Side-chain changes in an antibody Fv against a DUF4258 protein

The starting design is an antibody Fv that sits across loops and a short strand region of its target, a DUF4258 domain-containing protein from Burkholderiales. Every structure and outcome here comes from a prediction model, and none is measured in an experiment.

Target sequence: MTHAERSHTKRRLAERYGLEVSSDDLFKMAKALAHGQATLIAKQSRGVDHWLLDYQGLQLRLVFDRQRRSIITALPPLP

Starting design: VH: QVQLQESGPGLVEPSGTLSLTCAVSGGSIGRSDFLTWVRQTPGTGLEWIGEIAFSGRTRYNPSLKSRVTISVDKSKNQFSLKLSSVIAADTAAYYCARSRISSRGFDYWGQGTLVTVSS VL: DIQMTQSPSSLSASVGDRVSITCRASQNINNYLNWYQQKPGKAPKLLINAASTLGSGVPSRVSGSGSGTDFTLTISSLQSEDFATYYCQQYKGGRFTFGQGTKVEIK

Predicted complex (target, then binder):
């Protein structure tokens, strides 16, 4: 993940989930996504997909670029 | 050094509202914190009531969800529990506790307070 | 809901004994499992987070193992201060559940 992607994803997690996470948390999330340890919600174009990740008992909707193994953003939680 | 302390009435009438406050001292409620209520009845184990994140986002035990409200007052460094329409089965020791996103273990607990539902 | 079943419900042991308590989840919880110790009149104390990570100030004779559905808390050499009730607790998914507890009594 780039510095900009980390900052953006942290901000979205704070705004949409009320969560303050560290860069180490984001690294762990990305590692889990790269190893397929999450549920695919929707495929998007160019290997950027929507995933549901159980992180520390929290259900996070994340946009993940499989080619760069990078989290792009966090989507709003399911209703 | 974080310390949690429950307070509130120890006796509540049936059909009334149980209302407790947990004060946080030795530190402040942080953006990574989850603040939790757990209860324990005589002869049963521990039961999770629900939690609140720093943002105010809540999750509740579905068996209690219709009757429970957890809230946070960041300026007072406090969070609270309200349980409505109480019955005898709600008699329990009530604990507040803290966890963090990096570790979901409850690493700090209040000393607990007994609440009795009786007329 | 994910049900947590502890075994045994109680046990008696002598100082110096190795004791083990098991916890079984009704479905896979990865390593999202905590262990707590509770002494009479006290709040629970976190012993183990994430199946195997020792909590702060927890003596090294206490250990946790397992993943998926089967988990074990082990005390390698029981001390008099280990008389207590022990609880497992899962935190996978949307809600937490506790095991029913295991009472450890010193002979």
């Amino acid at each position: 993940m780039t510095h900009a992607e980390r900052s953006h994803t942290k901000r979205r997690l704070a705004e949409r989930y009320g969560l303050e996470v560290s860069s180490d948390d984001l690294f762990k999330m990305a590692k889990a996504l790269a190893h397929g340890q999450a549920t695919l919600i929707a495929k998007q174009s160019r290997g950027v997909d929507h995933w549901l990740l159980d992180y520390q008992g929290l259900q996070l909707r994340l946009v993940f670029d499989r080619q760069r193994r990078s989290i792009i953003t966090a989507l709003p939680p399911l209703p | 050094q974080v310390q949690l302390q429950e307070s509130g009435p120890g006796l509540v009438e049936p059909s009334g509202t149980l209302s407790l406050t947990c004060a946080v001292s030795g530190g402040s409620i942080g953006r990574s914190d989850f603040l939790t209520w757990v209860r324990q009845t005589p002869g049963t184990g521990l039961e999770w009531i629900g939690e609140i994140a720093f943002s105010g986002r809540t999750r509740y035990n579905p068996s209690l969800k219709s009757r429970v409200t957890i809230s946070v007052d960041k300026s007072k460094n406090q969070f609270s529990l309200k349980l409505s329409s109480v019955i005898a089965a709600d008699t329990a020791a009530y604990y507040c506790a803290r966890s963090r996103i990096s570790s979901r273990g409850f690493d700090y607990w209040g000393q607990g307070t007994l609440v009795t539902v009786s007329s | 809901d994910i049900q947590m079943t502890q075994s045994p419900s109680s046990l008696s042991a002598s100082v110096g004994d190795r004791v083990s308590i098991t916890c079984r989840a009704s479905q896979n919880i990865n390593n999202y499992l905590n262990w707590y110790q509770q002494k009479p009149g006290k709040a629970p104390k976190l012993l183990i987070n994430a199946a195997s990570t020792l909590g702060s100030g927890v003596p090294s004779r206490v250990s946790g193992s397992g993943s998926g559905t089967d988990f074990t808390l082990t005390i390698s050499s029981l001390q008099s201060e280990d008389f207590a009730t022990y609880y497992c607790q899962q935190y996978k998914g949307g809600r937490f559940t506790f095991g029913q507890g295991t009472k450890v009594e010193i002979k």

Residues are numbered sequentially along each chain. Heavy-chain R31, S32, S55 and R57 meet the target loop around G18 and E20, while heavy-chain F34, R59 and I101 gather around target L58. Target Q56 touches heavy-chain S102 and R104 and light-chain Y32 and Y91, and target D54 forms a salt bridge with light-chain K92. Each candidate is made from the best design so far and compared with it.

Were the binder to carry heavy-chain R104→K, how would it fare? Likely far worse. This CDR-H3 arginine lies against target Q56 and hydrogen-bonds to its backbone, and with lysine the model finds no reliable placement for the antibody. Charge is conserved, so arginine's reach and flat, hydrogen-bonding tip probably matter.

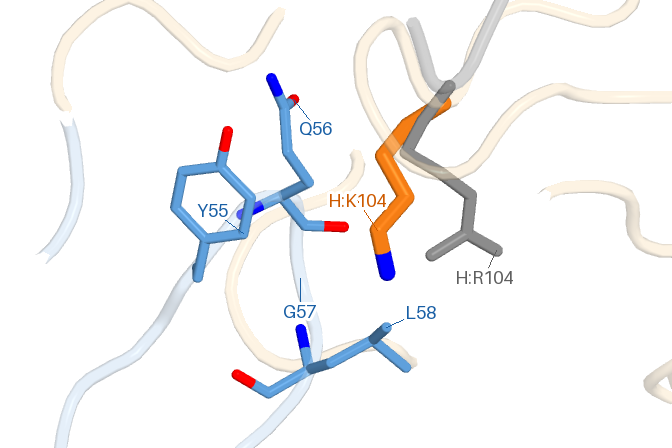
Heavy-chain R104→K is overlaid on the earlier pose near target Q56 and L58, with the old side chain gray, the new one orange and target residues blue. In every panel, a dashed line is a polar contact in that particular model; only those that persist from model to model count as bonds in the text.

Is a candidate with heavy-chain R31→I and S32→E better, worse or the same? Far worse, the model predicts. In CDR-H1, R31 rests against target E20 and S32 bonds to its backbone, but afterwards the docking is uncertain. Removing a positive charge and adding a negative one beside a glutamate may be unfavorable, though the two effects cannot be separated.

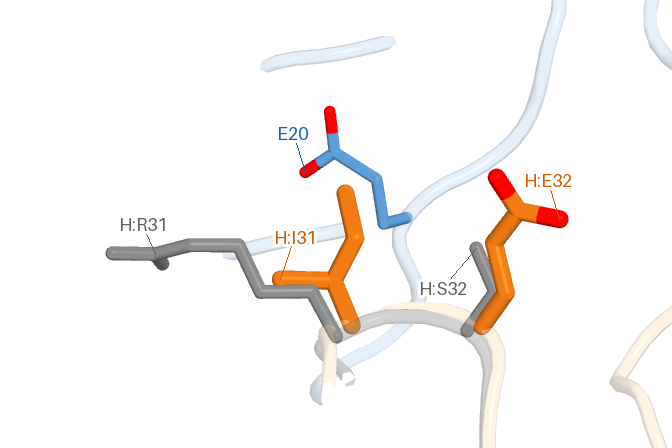
Heavy-chain R31→I and S32→E are overlaid on the earlier pose beside target E20.

Good or bad for binding: heavy-chain I101→L? Good, by prediction, and the change is kept. In CDR-H3, isoleucine touches target Y55 and L58. Leucine touches V21, Y55 and Q56, and its backbone hydrogen-bonds to Q56. Branching one carbon farther from the backbone seems to suit this partly hydrophobic patch.

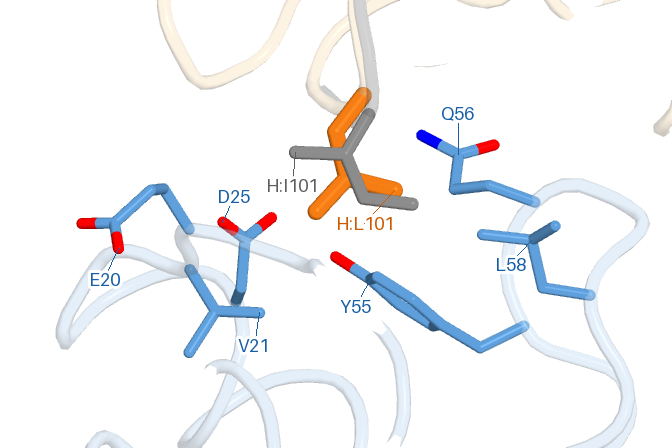
Heavy-chain I101→L is shown among target V21, Y55, Q56 and L58.

How would the binder fare with heavy-chain L101→I and light-chain Y32→I? Likely far worse. L101 and the CDR-L1 tyrosine both engage target Q56, the tyrosine also bonding to the backbone of D54, and without them no convincing complex emerges. The starting design docks with I101, so suspicion falls on losing the tyrosine's ring and hydroxyl.

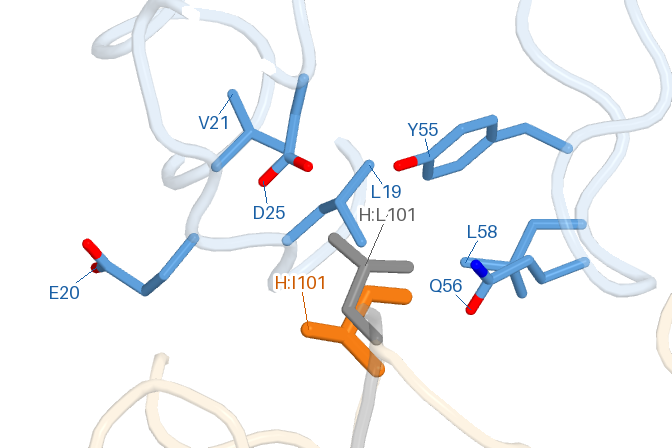
Heavy-chain L101→I is shown near target V21, Y55 and Q56.

Is heavy-chain F34→L better, worse or the same? It is predicted to be worse. The CDR-H1 ring covers target L19 and L58, whereas leucine makes no lasting contact, and heavy-chain L101 also loses hold of target Q56. The smaller side chain may leave this hydrophobic patch underfilled.

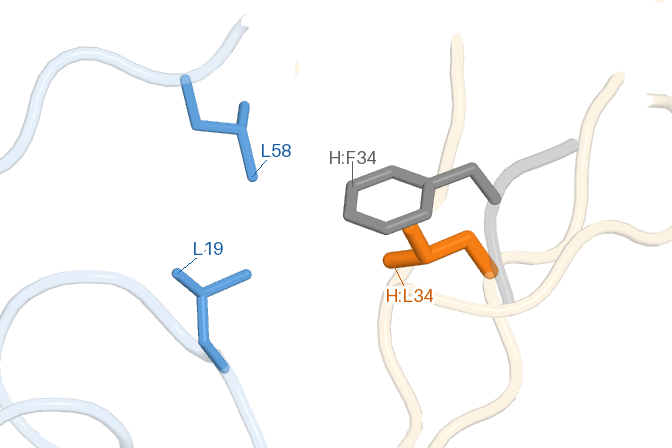
Heavy-chain F34→L is shown beside target L19 and L58.

Good or bad for binding: heavy-chain A53→F? Good in the model, and it is carried forward. The CDR-H2 alanine only grazes target G18, while phenylalanine reaches L19. Burying that leucine under a large nonpolar ring plausibly explains the gain.

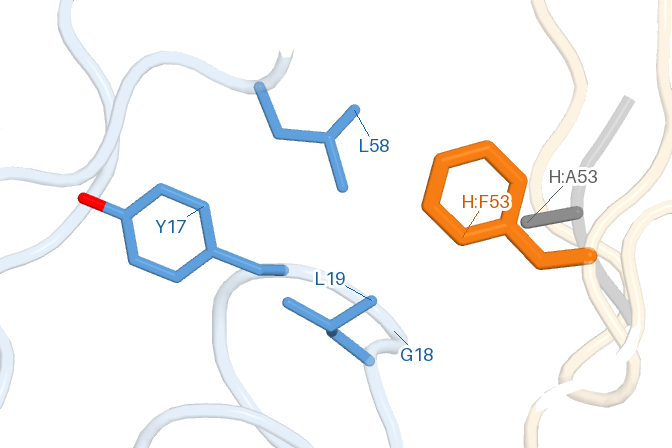
Heavy-chain A53→F is shown near target G18, L19 and L58.

Were the binder to carry heavy-chain R104→L, how would it do? Likely far worse. Leucine cannot replace arginine's side-chain hydrogen bond to the backbone of target Q56, and the pose becomes unreliable. Taken with the lysine result, this suggests that neither charge nor hydrophobic bulk is enough here.

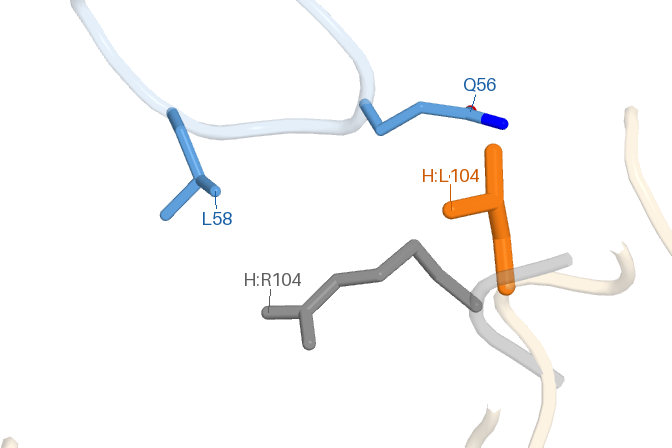
Heavy-chain R104→L is overlaid on the earlier pose near target Q56 and L58.

Is heavy-chain L101→M with S102→G better, worse or the same? The prediction is far worse. L101 by now touches target L19, V21, D25, Y55 and Q56, and both original residues bond to Q56 through their backbones. The candidate has no dependable pose. Methionine and glycine each add flexibility, which may unsettle CDR-H3, but neither is tested alone.

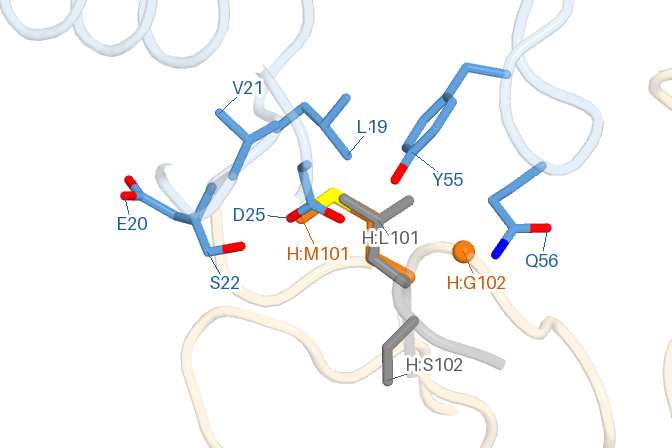
Heavy-chain L101→M and S102→G are overlaid on the earlier pose near target V21, Y55 and Q56.

Good or bad for binding: heavy-chain S102→N? Very bad, according to the model. Serine's backbone bond to target Q56 disappears, and asparagine finds no stable partner. Heavy-chain S32 and L101 also lose their hydrogen bonds, and light-chain K92 loses its salt bridge. A larger side chain here may shift the whole interface.

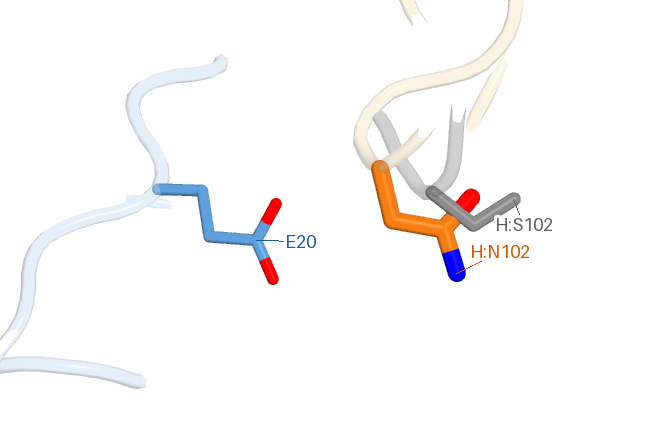
Heavy-chain S102→N is shown near target E20, with the old binder overlaid on the new pose.

How would the binder fare with heavy-chain R31→Y and L101→H? Likely far worse. R31 now forms a salt bridge with target E20, and L101 fills the patch by V21 and Y55. With both replaced, the model cannot place the antibody with confidence. The lost charge, the polar ring at 101, or both could be responsible.

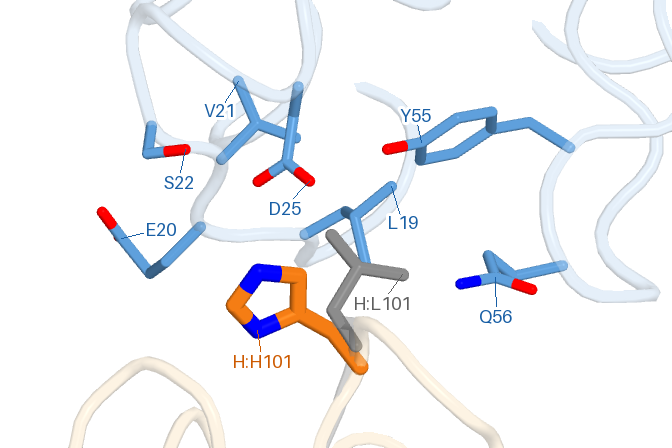
Heavy-chain L101→H is overlaid on the earlier pose near target V21, D25 and Y55.

Is heavy-chain L101→V better, worse or the same? Far worse, as computed. Leucine's broad contact from target V21 to Q56 gives way to an uncertain pose. Valine is hydrophobic too, but it is shorter and branches next to the backbone, so it probably cannot fill the space.

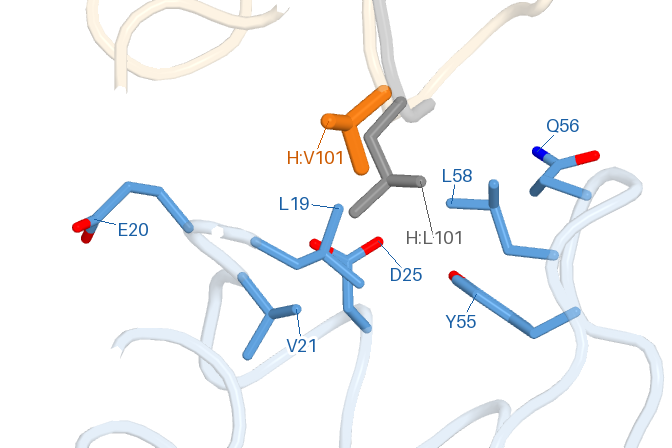
Heavy-chain L101→V is overlaid on the earlier pose near target V21, Y55 and Q56.

Good or bad for binding: heavy-chain R59→M? Neither, by prediction, so arginine stays. At this stage the CDR-H2 arginine simply leans on target L58, which methionine only brushes. The salt bridge from light-chain K92 to target D54 also goes, suggesting that neither contact is decisive.

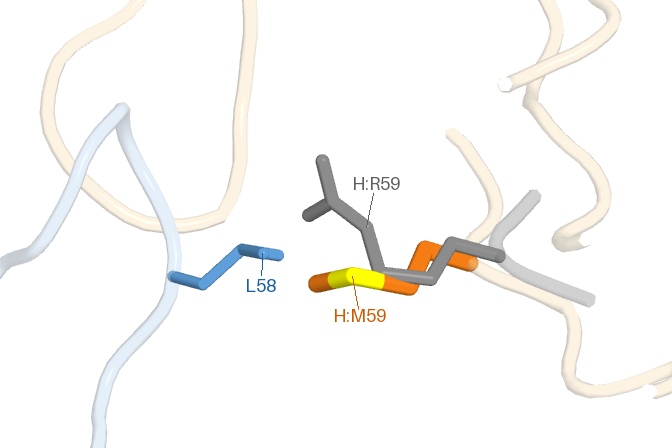
Heavy-chain R59→M is shown beside target L58.

Were the binder to carry heavy-chain S55→Q and S102→Y, how would it fare? Likely far worse. S55 in CDR-H2 bonds to the backbone of target G18, and S102 bonds to Q56, but the candidate has no trustworthy docking. Crowding at 102 would fit the asparagine result, although glutamine may contribute.

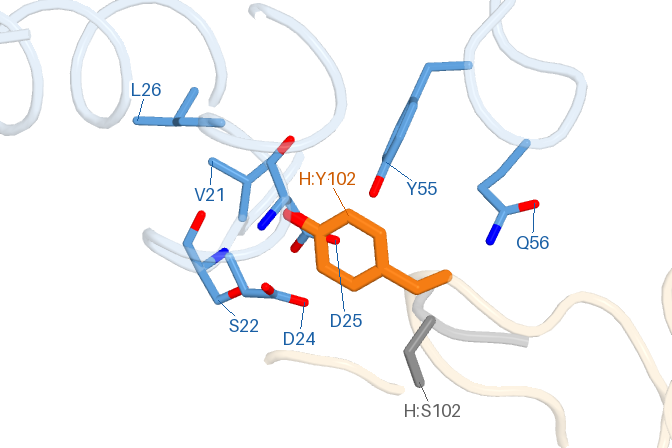
Heavy-chain S102→Y is overlaid on the earlier pose near target D25, Y55 and Q56.

Is heavy-chain L101→V with D107→L better, worse or the same? It is expected to be far worse. D107 in CDR-H3 has no regular contact with the target, and the pose is again uncertain once leucine leaves the patch by target Y55. Valine alone does as much, so this says little about position 107.

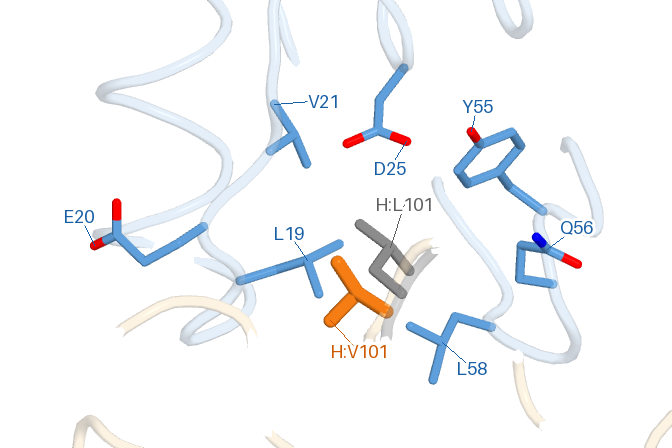
Heavy-chain L101→V is overlaid on the earlier pose among target L19, V21 and Y55.

Good or bad for binding: heavy-chain R59→K with L101→I? Bad, the model says. Lysine loses arginine's contact with target L58, and isoleucine touches only Y55 and L58, without leucine's bond to Q56. A new backbone bond between light-chain G94 and target G57 does not compensate. The earlier comparison of isoleucine and leucine points to position 101 as a likely cause.

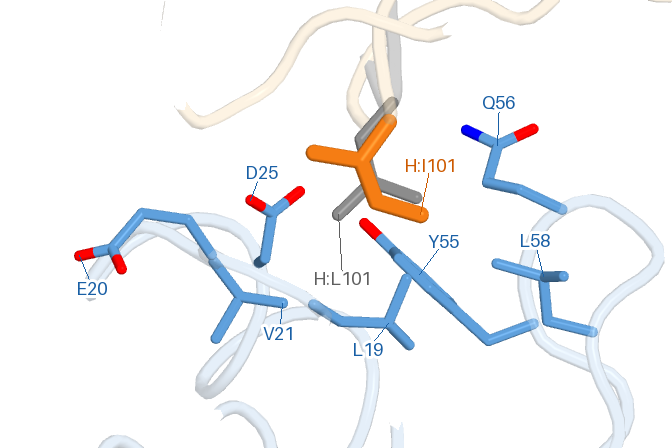
Heavy-chain L101→I is shown near target Y55, Q56 and L58.

How would the binder fare with heavy-chain F34→I and S55→N? Likely better, and both changes are kept. Isoleucine only skims target L19, where phenylalanine covers L19 and L58. Asparagine still touches target G18, but bonds to the backbone of E15 at the end of a helix instead of to G18.

Nearby, heavy-chain F53, R57 and R104 gain contacts with target G18, P77 and L58, respectively. Heavy-chain S32 and R57 lose hydrogen bonds, and heavy-chain L101 leaves target L19. Asparagine's extra reach may help, and F53 may now make a ring at 34 dispensable, but neither change can be credited alone.

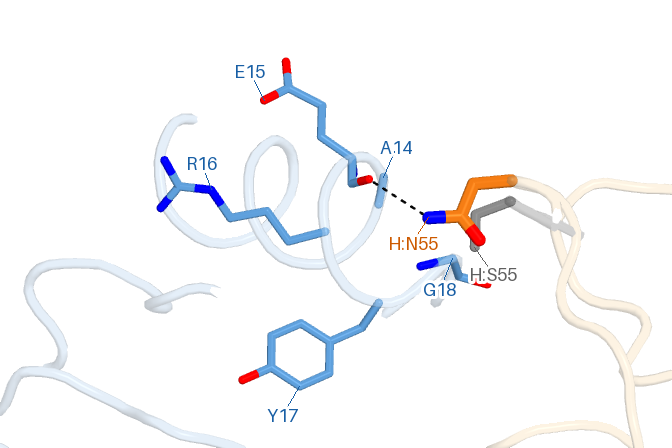
Heavy-chain S55→N is shown near target E15 and G18, with the old binder overlaid on the new pose.

This candidate is the best overall, carrying heavy-chain F34→I, A53→F, S55→N and I101→L. It is predicted to bind far better than the starting design, with a confidently modelled interface.

Final design: VH: QVQLQESGPGLVEPSGTLSLTCAVSGGSIGRSDILTWVRQTPGTGLEWIGEIFFNGRTRYNPSLKSRVTISVDKSKNQFSLKLSSVIAADTAAYYCARSRLSSRGFDYWGQGTLVTVSS VL: DIQMTQSPSSLSASVGDRVSITCRASQNINNYLNWYQQKPGKAPKLLINAASTLGSGVPSRVSGSGSGTDFTLTISSLQSEDFATYYCQQYKGGRFTFGQGTKVEIK

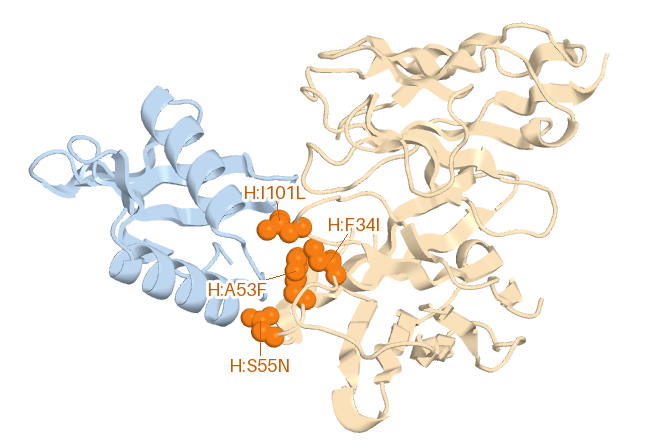
The whole final complex shows the target in pale blue and the binder in pale orange, with side chains that differ from the start as orange spheres.

The predictions favor a binder that surrounds target Q56 and hydrogen-bonds to its backbone. That means leucine at heavy-chain 101, a small serine at 102 and arginine at 104, supported by light-chain Y32 and Y91. They also favor an aromatic ring over target L19 and L58, best supplied here by heavy-chain F53. Heavy-chain N55 reaching target E15, together with I34, and a positive heavy-chain R31 beside target E20 complete the preferred arrangement, though their separate contributions are unknown. Heavy-chain 59 tolerates methionine.

The predictions argue against valine or isoleucine at heavy-chain 101, larger residues at 102, lysine or leucine at 104, and shrinking F34 with no other ring to cover the target's leucines. Around target Q56, even chemically conservative changes can carry a large predicted cost.